The target was large ribosomal subunit protein bL21 from Pseudomonadota, possibly a single domain of it: MYAVFVTGGKQYRASPGDQLQVEKLPAAEGDSVEFTDVLMIGEGRNLKVGKPKVAGGKVKAKVLAQGRTDKVSVIKFKRRTTYKRMGTHRQSFTLVEITGITGGPKQGDGAAAE

The starting antibody Fv had these heavy (HC) and light (LC) chains, each numbered sequentially: VH: QVQLQHSGGGLEQPGGSLRISCAASGFTLRNGEVSWVRQAPGKGLQWVSTIDFDTGDIHYADSVRGRFTVSRDTSKNMVYLQMNSLRVEDTALYYCVKNIFDFFFWGQGTLVTVSS VL: DIQMTQSPATLSVSPGETVTLSCRASQSVDDDLAWYRHKAGQAPMILVSGANILASGAPARFSGSGYGTEFTLTITSLQSEDFAVYYCLQYETLPLTFGQGTKVEVK

Folding the sequences together gives this model.
Amino acid sequence: MYAVFVTGGKQYRASPGDQLQVEKLPAAEGDSVEFTDVLMIGEGRNLKVGKPKVAGGKVKAKVLAQGRTDKVSVIKFKRRTTYKRMGTHRQSFTLVEITGITGGPKQGDGAAAE
Amino acid sequence: QVQLQHSGGGLEQPGGSLRISCAASGFTLRNGEVSWVRQAPGKGLQWVSTIDFDTGDIHYADSVRGRFTVSRDTSKNMVYLQMNSLRVEDTALYYCVKNIFDFFFWGQGTLVTVSS
Amino acid sequence: DIQMTQSPATLSVSPGETVTLSCRASQSVDDDLAWYRHKAGQAPMILVSGANILASGAPARFSGSGYGTEFTLTITSLQSEDFAVYYCLQYETLPLTFGQGTKVEVK
Repeated sequence: MYAVFVTGGKQYRASPGDQLQVEKLPAAEGDSVEFTDVLMIGEGRNLKVGKPKVAGGKVKAKVLAQGRTDKVSVIKFKRRTTYKRMGTHRQSFTLVEITGITGGPKQGDGAAAE
Repeated sequence: QVQLQHSGGGLEQPGGSLRISCAASGFTLRNGEVSWVRQAPGKGLQWVSTIDFDTGDIHYADSVRGRFTVSRDTSKNMVYLQMNSLRVEDTALYYCVKNIFDFFFWGQGTLVTVSS
Repeated sequence: DIQMTQSPATLSVSPGETVTLSCRASQSVDDDLAWYRHKAGQAPMILVSGANILASGAPARFSGSGYGTEFTLTITSLQSEDFAVYYCLQYETLPLTFGQGTKVEVK
């Protein structure tokens, strides 16, 4: 099961167990957080798409760490993953682990492709 | 309370074998990297091996290749270092280090002593 | 392999001083450079990653700078717990390589 959700004005795709770097959350390390701005939830071939949000959709996460840059502004490639850091501005971010997704499709829920 | 907890250190003779382990708690070993890093007495830090959870690739320092084997048990949220054909120069404090993006988490280390 | 060279090897200073430690890479590591403080009997404490990202839990008196091959760690208003060994680590490519350390000791 995966979800696409929005936090801090950015969109993320994640499954339980995934660790993501998201826009700063006002939470402490060890805290649980919930993302309710869920655009879609999928499992196998089943898909539940929000209009604009999936009703009852929630992505649960745990805050693992907080970080910030004072003056970083580079675009880079990691040797085994790709990501970009942008701007010369101070940027804060939060490392989270996705712990659960609720509000997903049931067997036979309106799958998009017939 | 992200933690990496070590076990399995101890004393062994040259030519012997030992397995050390690193258990993750507070997070899942699913993506990013785990490295083994060691510090011999009076020396600096030395890289031993890295397992990449995204690709499954495992890399070893030349000094341990063929003697040490990294493995994982995802159901137990653990990484292991099997050390065979131990040498006196393998005596060190061994750390597991989790890295994802620019975040790092270090274990407390476990001592491996190889002596006659 | 990318060689990491730290300078100075030892730095003798008084509490409250501001110090700058240097780390040089034999080839570019972009900004994949971390700084650790290591006290005997404790796990290394991450201070800075990504060359200039202050780690969670690291004191605000630490700051990092650099890109490519030349990097610095600055400690303002040095505290008693800062008398320790500091290492740089590059994580741009394998093998991971560490500087030999800079020992910061009380004058």

Nothing was assayed; all structures and effects on binding are a model's predictions.

The first mutant combined HC Asn31Asp, HC Asp102Ile and LC Asp31Ala, and was predicted to bind worse than the start. Neither it nor the start docked convincingly, so no contact could explain the difference.

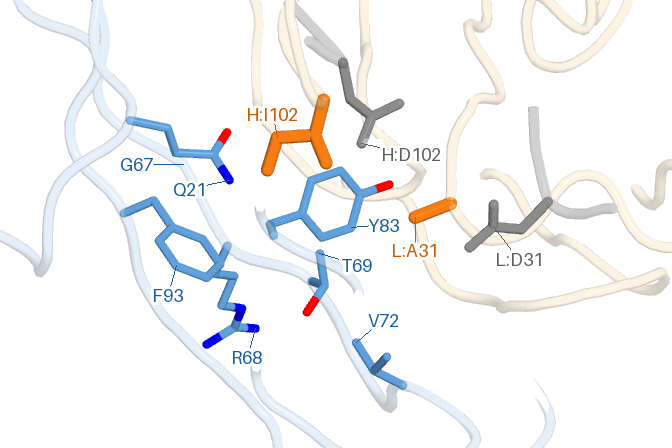
HC Asp102Ile and LC Asp31Ala with target Gln21, Arg68 and Phe93, showing old side chains in gray, new ones in orange and target residues in blue. The close-ups each come from a single predicted structure, whose polar contacts are dashed; some don't hold up in repeat predictions, and the text doesn't count them.

HC Lys98Gly, LC Asn52Ser and LC Leu94Pro were together disfavored by the calculation. Glycine loosens a backbone and proline restricts it, but without a reliable pose neither effect could be blamed.

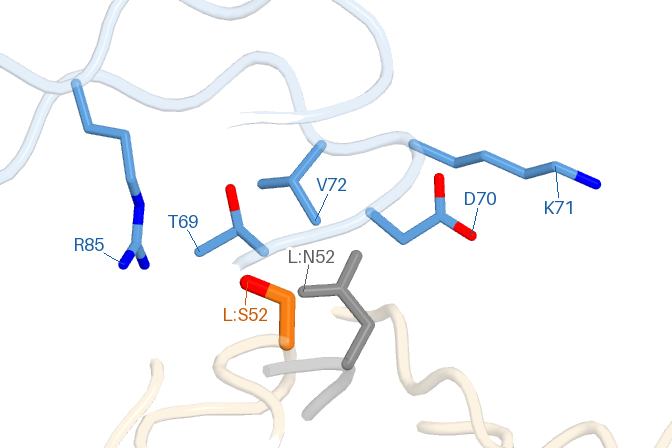
LC Asn52Ser with target Thr69, Asp70 and Lys71.

With HC Arg30Tyr, LC Asp31Glu and LC Tyr91Asp, predicted binding was reduced. These changes made the loops more negative, and the binder's placement remained uncertain.

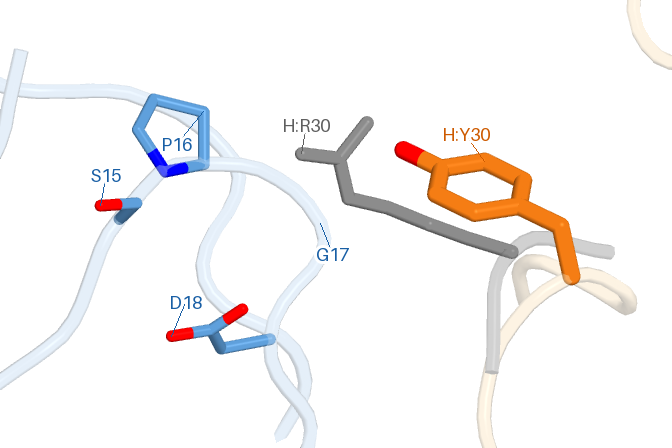
HC Arg30Tyr with target Pro16, Gly17 and Asp18.

HC Phe27Leu, HC Thr28Val and LC Ser56Pro gave a predicted loss. They removed a ring and a hydroxyl from CDR-H1 and a hydroxyl from CDR-L2, with no settled interface to interpret.

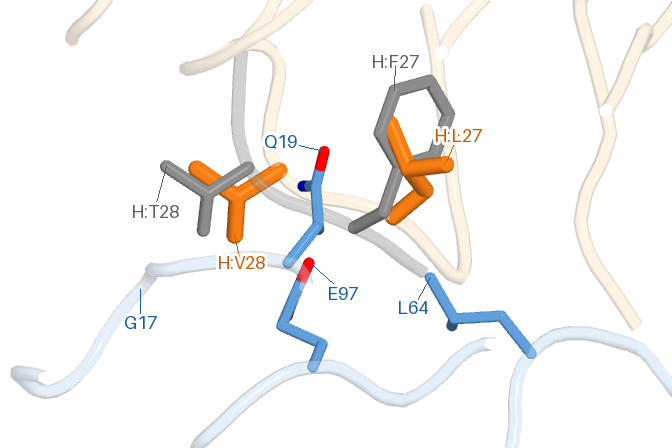
HC Phe27Leu and Thr28Val with target Gln19, Leu64 and Glu97.

A mutant carrying HC Phe105His, LC Asp31Glu and LC Thr93Arg was predicted to bind worse. Its more polar CDR-H3 and newly charged CDR-L3 position came with no trustworthy contacts.

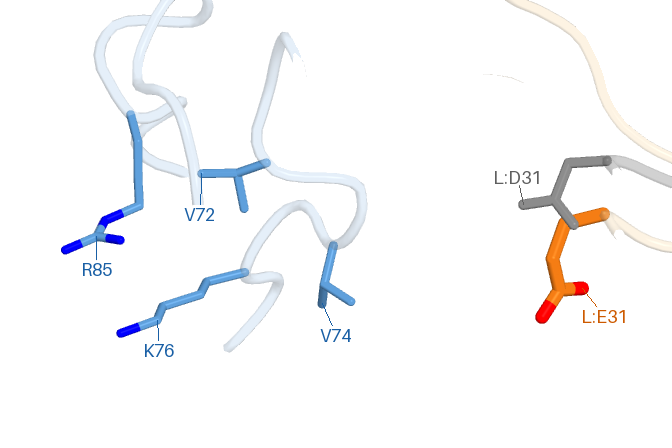
LC Asp31Glu with target Val72, Lys76 and Arg85.

The calculation disfavored HC Glu33Leu with LC Asp31Asn and LC Tyr91Val. Two negative charges and an aromatic ring were gone, and the docking was still unresolved.

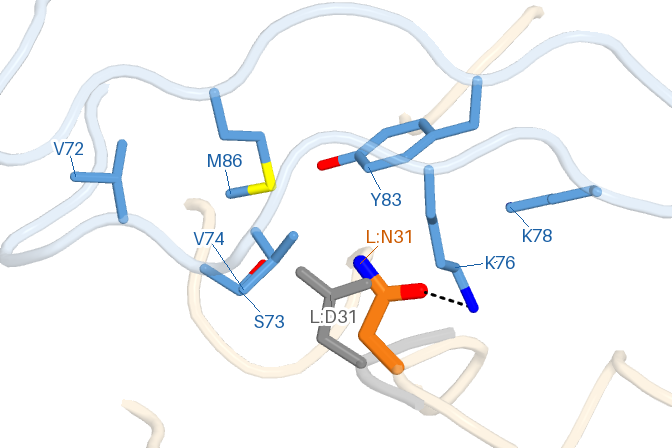
LC Asp31Asn with target Val72, Lys76 and Tyr83.

LC Ala55Gln, tried alone, reduced predicted binding. The longer, polar side chain in CDR-L2 yielded no dependable pose, leaving the cause unclear.

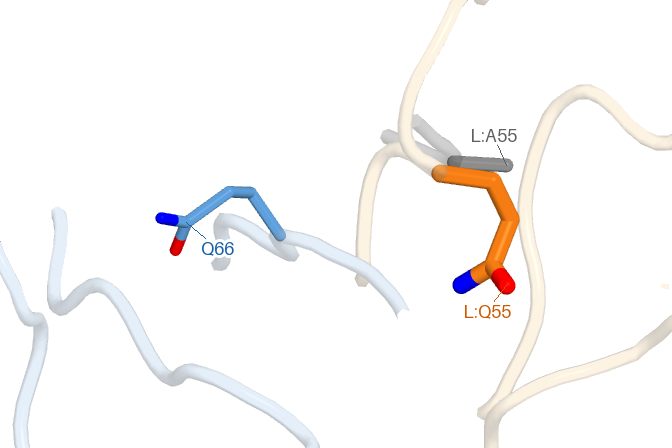
LC Ala55Gln with target Gln66.

HC Asp102Glu, LC Leu54Lys and LC Thr93Asp brought a predicted loss. Again no binding mode emerged, and the starting sequence remained the working design.

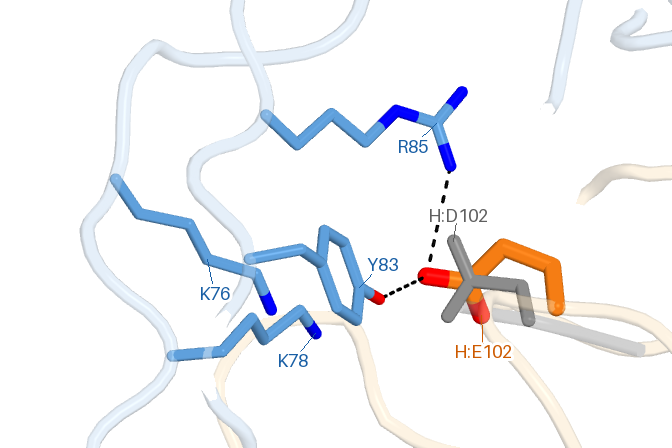
HC Asp102Glu with target Lys76, Lys78 and Arg85.

HC Asn31Gln, HC Asp102Asn and LC Leu54Trp produced a large predicted gain, and this mutant became the working design. A defined pose now appeared. In CDR-H1, HC Gln31 lay against target Gln19 and hydrogen-bonded to its backbone. In CDR-L2, LC Trp54 rested on target Arg68, and their backbones shared a hydrogen bond. Both target residues sit in strands. Glutamine's extra methylene may have let its amide reach the main chain, while an indole offers a broad face for arginine's long side chain. HC Asn102, in CDR-H3, made no persistent contact. Because the mutations arrived together, none could be credited individually.

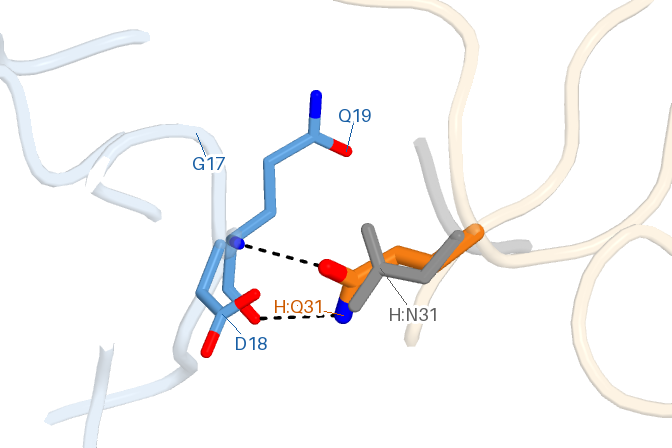
HC Asn31Gln with target Gly17, Asp18 and Gln19.

LC Asn52Asp on its own improved predicted binding and was carried forward. The asparagine had only grazed target Arg68, Thr69 and Asp70. The aspartate hydrogen-bonded to Thr69 and to the backbone of Asp70 and Lys71, where the strand gives way to a loop, and also lay against Lys71. A carboxylate is well suited to accepting bonds from consecutive backbone NH groups, which probably explained the gain. It came even though LC Ile53 lost its packing against target Thr69.

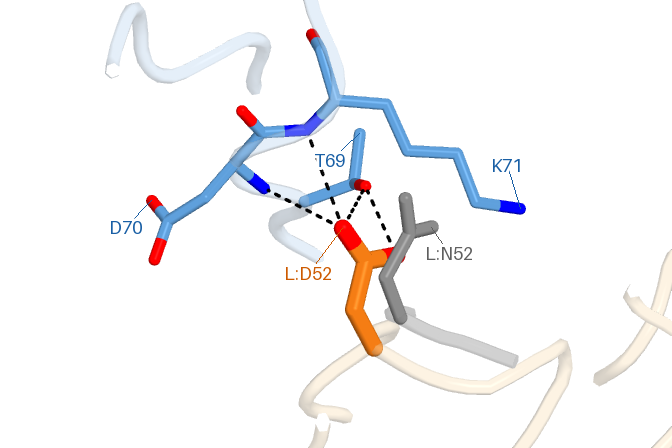
LC Asn52Asp with target Thr69, Asp70 and Lys71.

Combining HC Thr55Ser and HC Asn99Gln with the reversion LC Asp52Asn was strongly disfavored by the calculation. Neither HC position held a lasting target contact before or after. LC Asn52 bonded to target Thr69 but gave up the backbone bonds to Asp70 and Lys71, along with the packing on Lys71. The backbones of HC Gly26 and LC Gly50 also lost their bonds to target Lys62 and Lys71, respectively, although HC Phe103 gained contact with target Gln21. This agreed with a preference for the carboxylate, but the HC mutations may have shared in the loss.

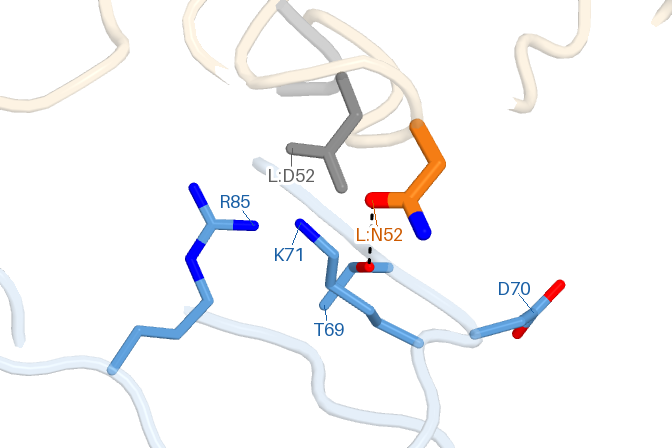
LC Asp52Asn with target Thr69, Asp70, Lys71 and Arg85.

The mutant with HC Gly26Asn, HC Phe103Met and LC Gly50Arg was predicted to bind far worse. HC Asn26 preserved the backbone bond to target Lys62. HC Phe103 had covered target Ala65, Gln66, Gly67, Phe93 and Leu95, whereas methionine no longer reached Gln66 or Gly67, suggesting that a flat ring fitted this strand surface better. LC Arg50 formed a salt bridge with target Asp70 in place of the glycine's backbone bond to Lys71.

The pose also shifted. HC Ile100 moved from target Leu95 to Gln19, HC Phe105 left Leu95, and LC Asp31 switched its salt bridge from target Lys71 to Arg85. The new charge pairs did not rescue the prediction, and the mutation responsible for the shift could not be singled out.

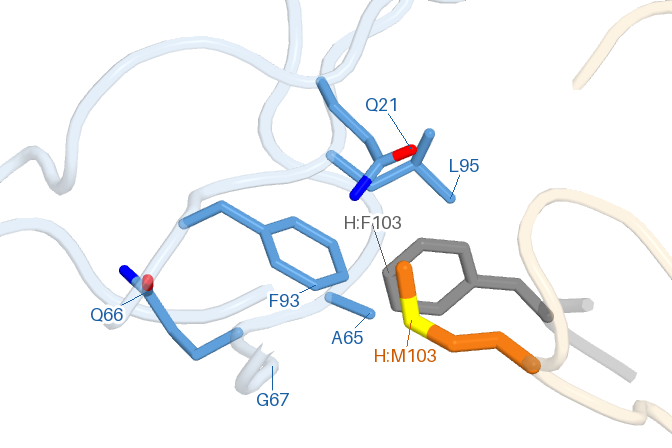
HC Phe103Met with target Ala65, Gln66, Gly67, Phe93 and Leu95.

HC Glu33Tyr alone caused a large predicted loss. Neither side chain at this CDR-H1 position engaged the target consistently, yet contacts weakened on the other chain: LC Asp31 stopped packing against target Lys71, and LC Asp52 lost its bonds to the backbone of Asp70 and Lys71. The added bulk or missing charge may have altered how the loops were presented, though the contacts did not reveal how.

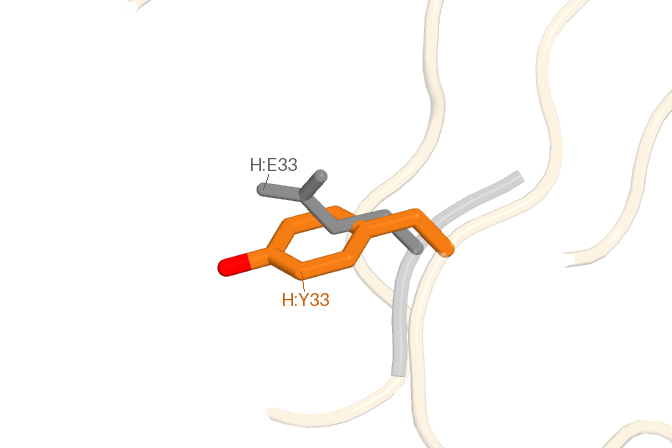
HC Glu33Tyr, with no target residue near enough to be drawn.

HC Gly26Gln, LC Ala55Gln and LC Glu92Asp were together favored by the calculation, and all three entered the working design. HC Gln26 kept the backbone bond to target Lys62 and added one through its side chain, plausibly because it reached further than the asparagine tried there. LC Ala55 had brushed target Gln66 and Gly67, and the glutamine brushed only Gln66, but neighboring LC Trp54 now packed against both. LC position 92 had no stable contact in either form. LC Ala55Gln had been disfavored in the starting sequence, so it either behaved differently here or was offset by its companions.

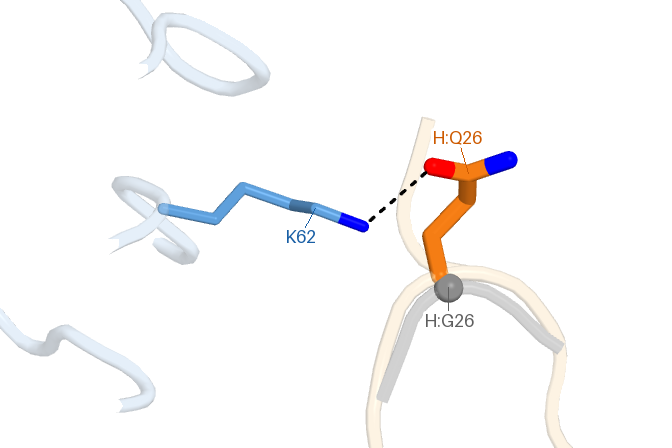
HC Gly26Gln with target Lys62.

With HC Asp52Glu, HC Ile100Val and LC Asp30Asn, predicted binding was essentially unchanged, and the working design was retained. The smaller valine still sat against target Leu95, as isoleucine had, while the other two positions formed no regular contacts before or after. HC Arg30 lost its packing on target Gly17, and LC Asp52 its bond to the Asp70 backbone, with no evident net cost.

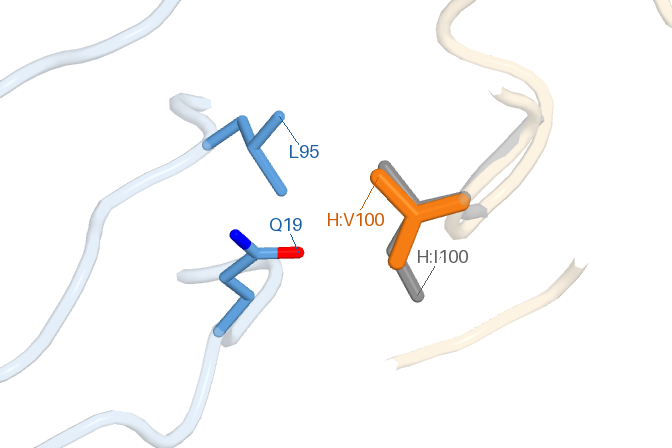
HC Ile100Val with target Gln19 and Leu95.

The best design overall carried HC Gly26Gln, Asn31Gln and Asp102Asn, with LC Asn52Asp, Leu54Trp, Ala55Gln and Glu92Asp. It was predicted to bind far better than the start, with moderate confidence in its modelled interface.

Its sequence was: VH: QVQLQHSGGGLEQPGGSLRISCAASQFTLRQGEVSWVRQAPGKGLQWVSTIDFDTGDIHYADSVRGRFTVSRDTSKNMVYLQMNSLRVEDTALYYCVKNIFNFFFWGQGTLVTVSS VL: DIQMTQSPATLSVSPGETVTLSCRASQSVDDDLAWYRHKAGQAPMILVSGADIWQSGAPARFSGSGYGTEFTLTITSLQSEDFAVYYCLQYDTLPLTFGQGTKVEVK

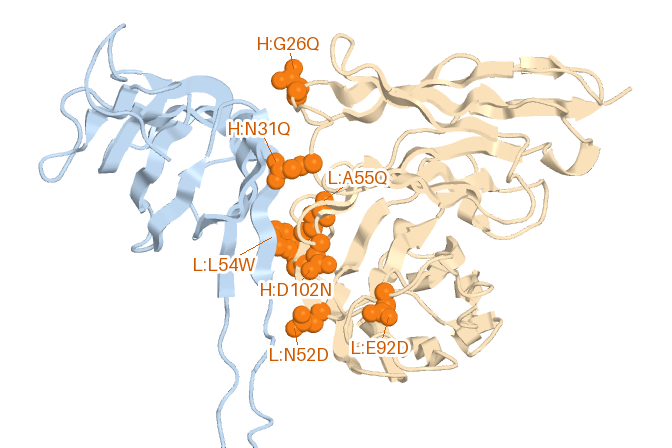
The final complex, with the target in pale blue, the binder in pale orange and side chains differing from the start as orange spheres.

The predictions favored a hydrophobic CDR-H3 laid across the target's strands. HC Ile100, Phe101, Phe103 and Phe105 converged on target Leu95, with Phe103 extending over Ala65 to Gly67 and Phe93. Valine appeared tolerable at HC 100. Nearby, HC Val2 and Phe27 covered target Leu64, and LC Ile53 met target Phe93.

On one flank, the model favored polar side chains with enough reach: HC Gln26 for target Lys62, HC Gln31 and Lys98 for target Gln19, HC Thr28 for target Glu97, and HC Arg30 for a salt bridge with target Asp18. On the other, it favored a large aromatic at LC 54 along target Gln66 to Arg68, with LC Ser56 bonding to the Gln66 backbone. LC Asp31 paired with target Lys71, and a carboxylate at LC 52 gripped target Thr69 to Lys71, the one gain isolated by a single mutation.

The calculations argued against tyrosine at HC 33, despite its lack of direct contact, and against neutralizing LC Asp52 to asparagine. Less certainly, since they were tried only together, they disfavored replacing the HC Phe103 ring with methionine and LC Gly50 with a bulky arginine.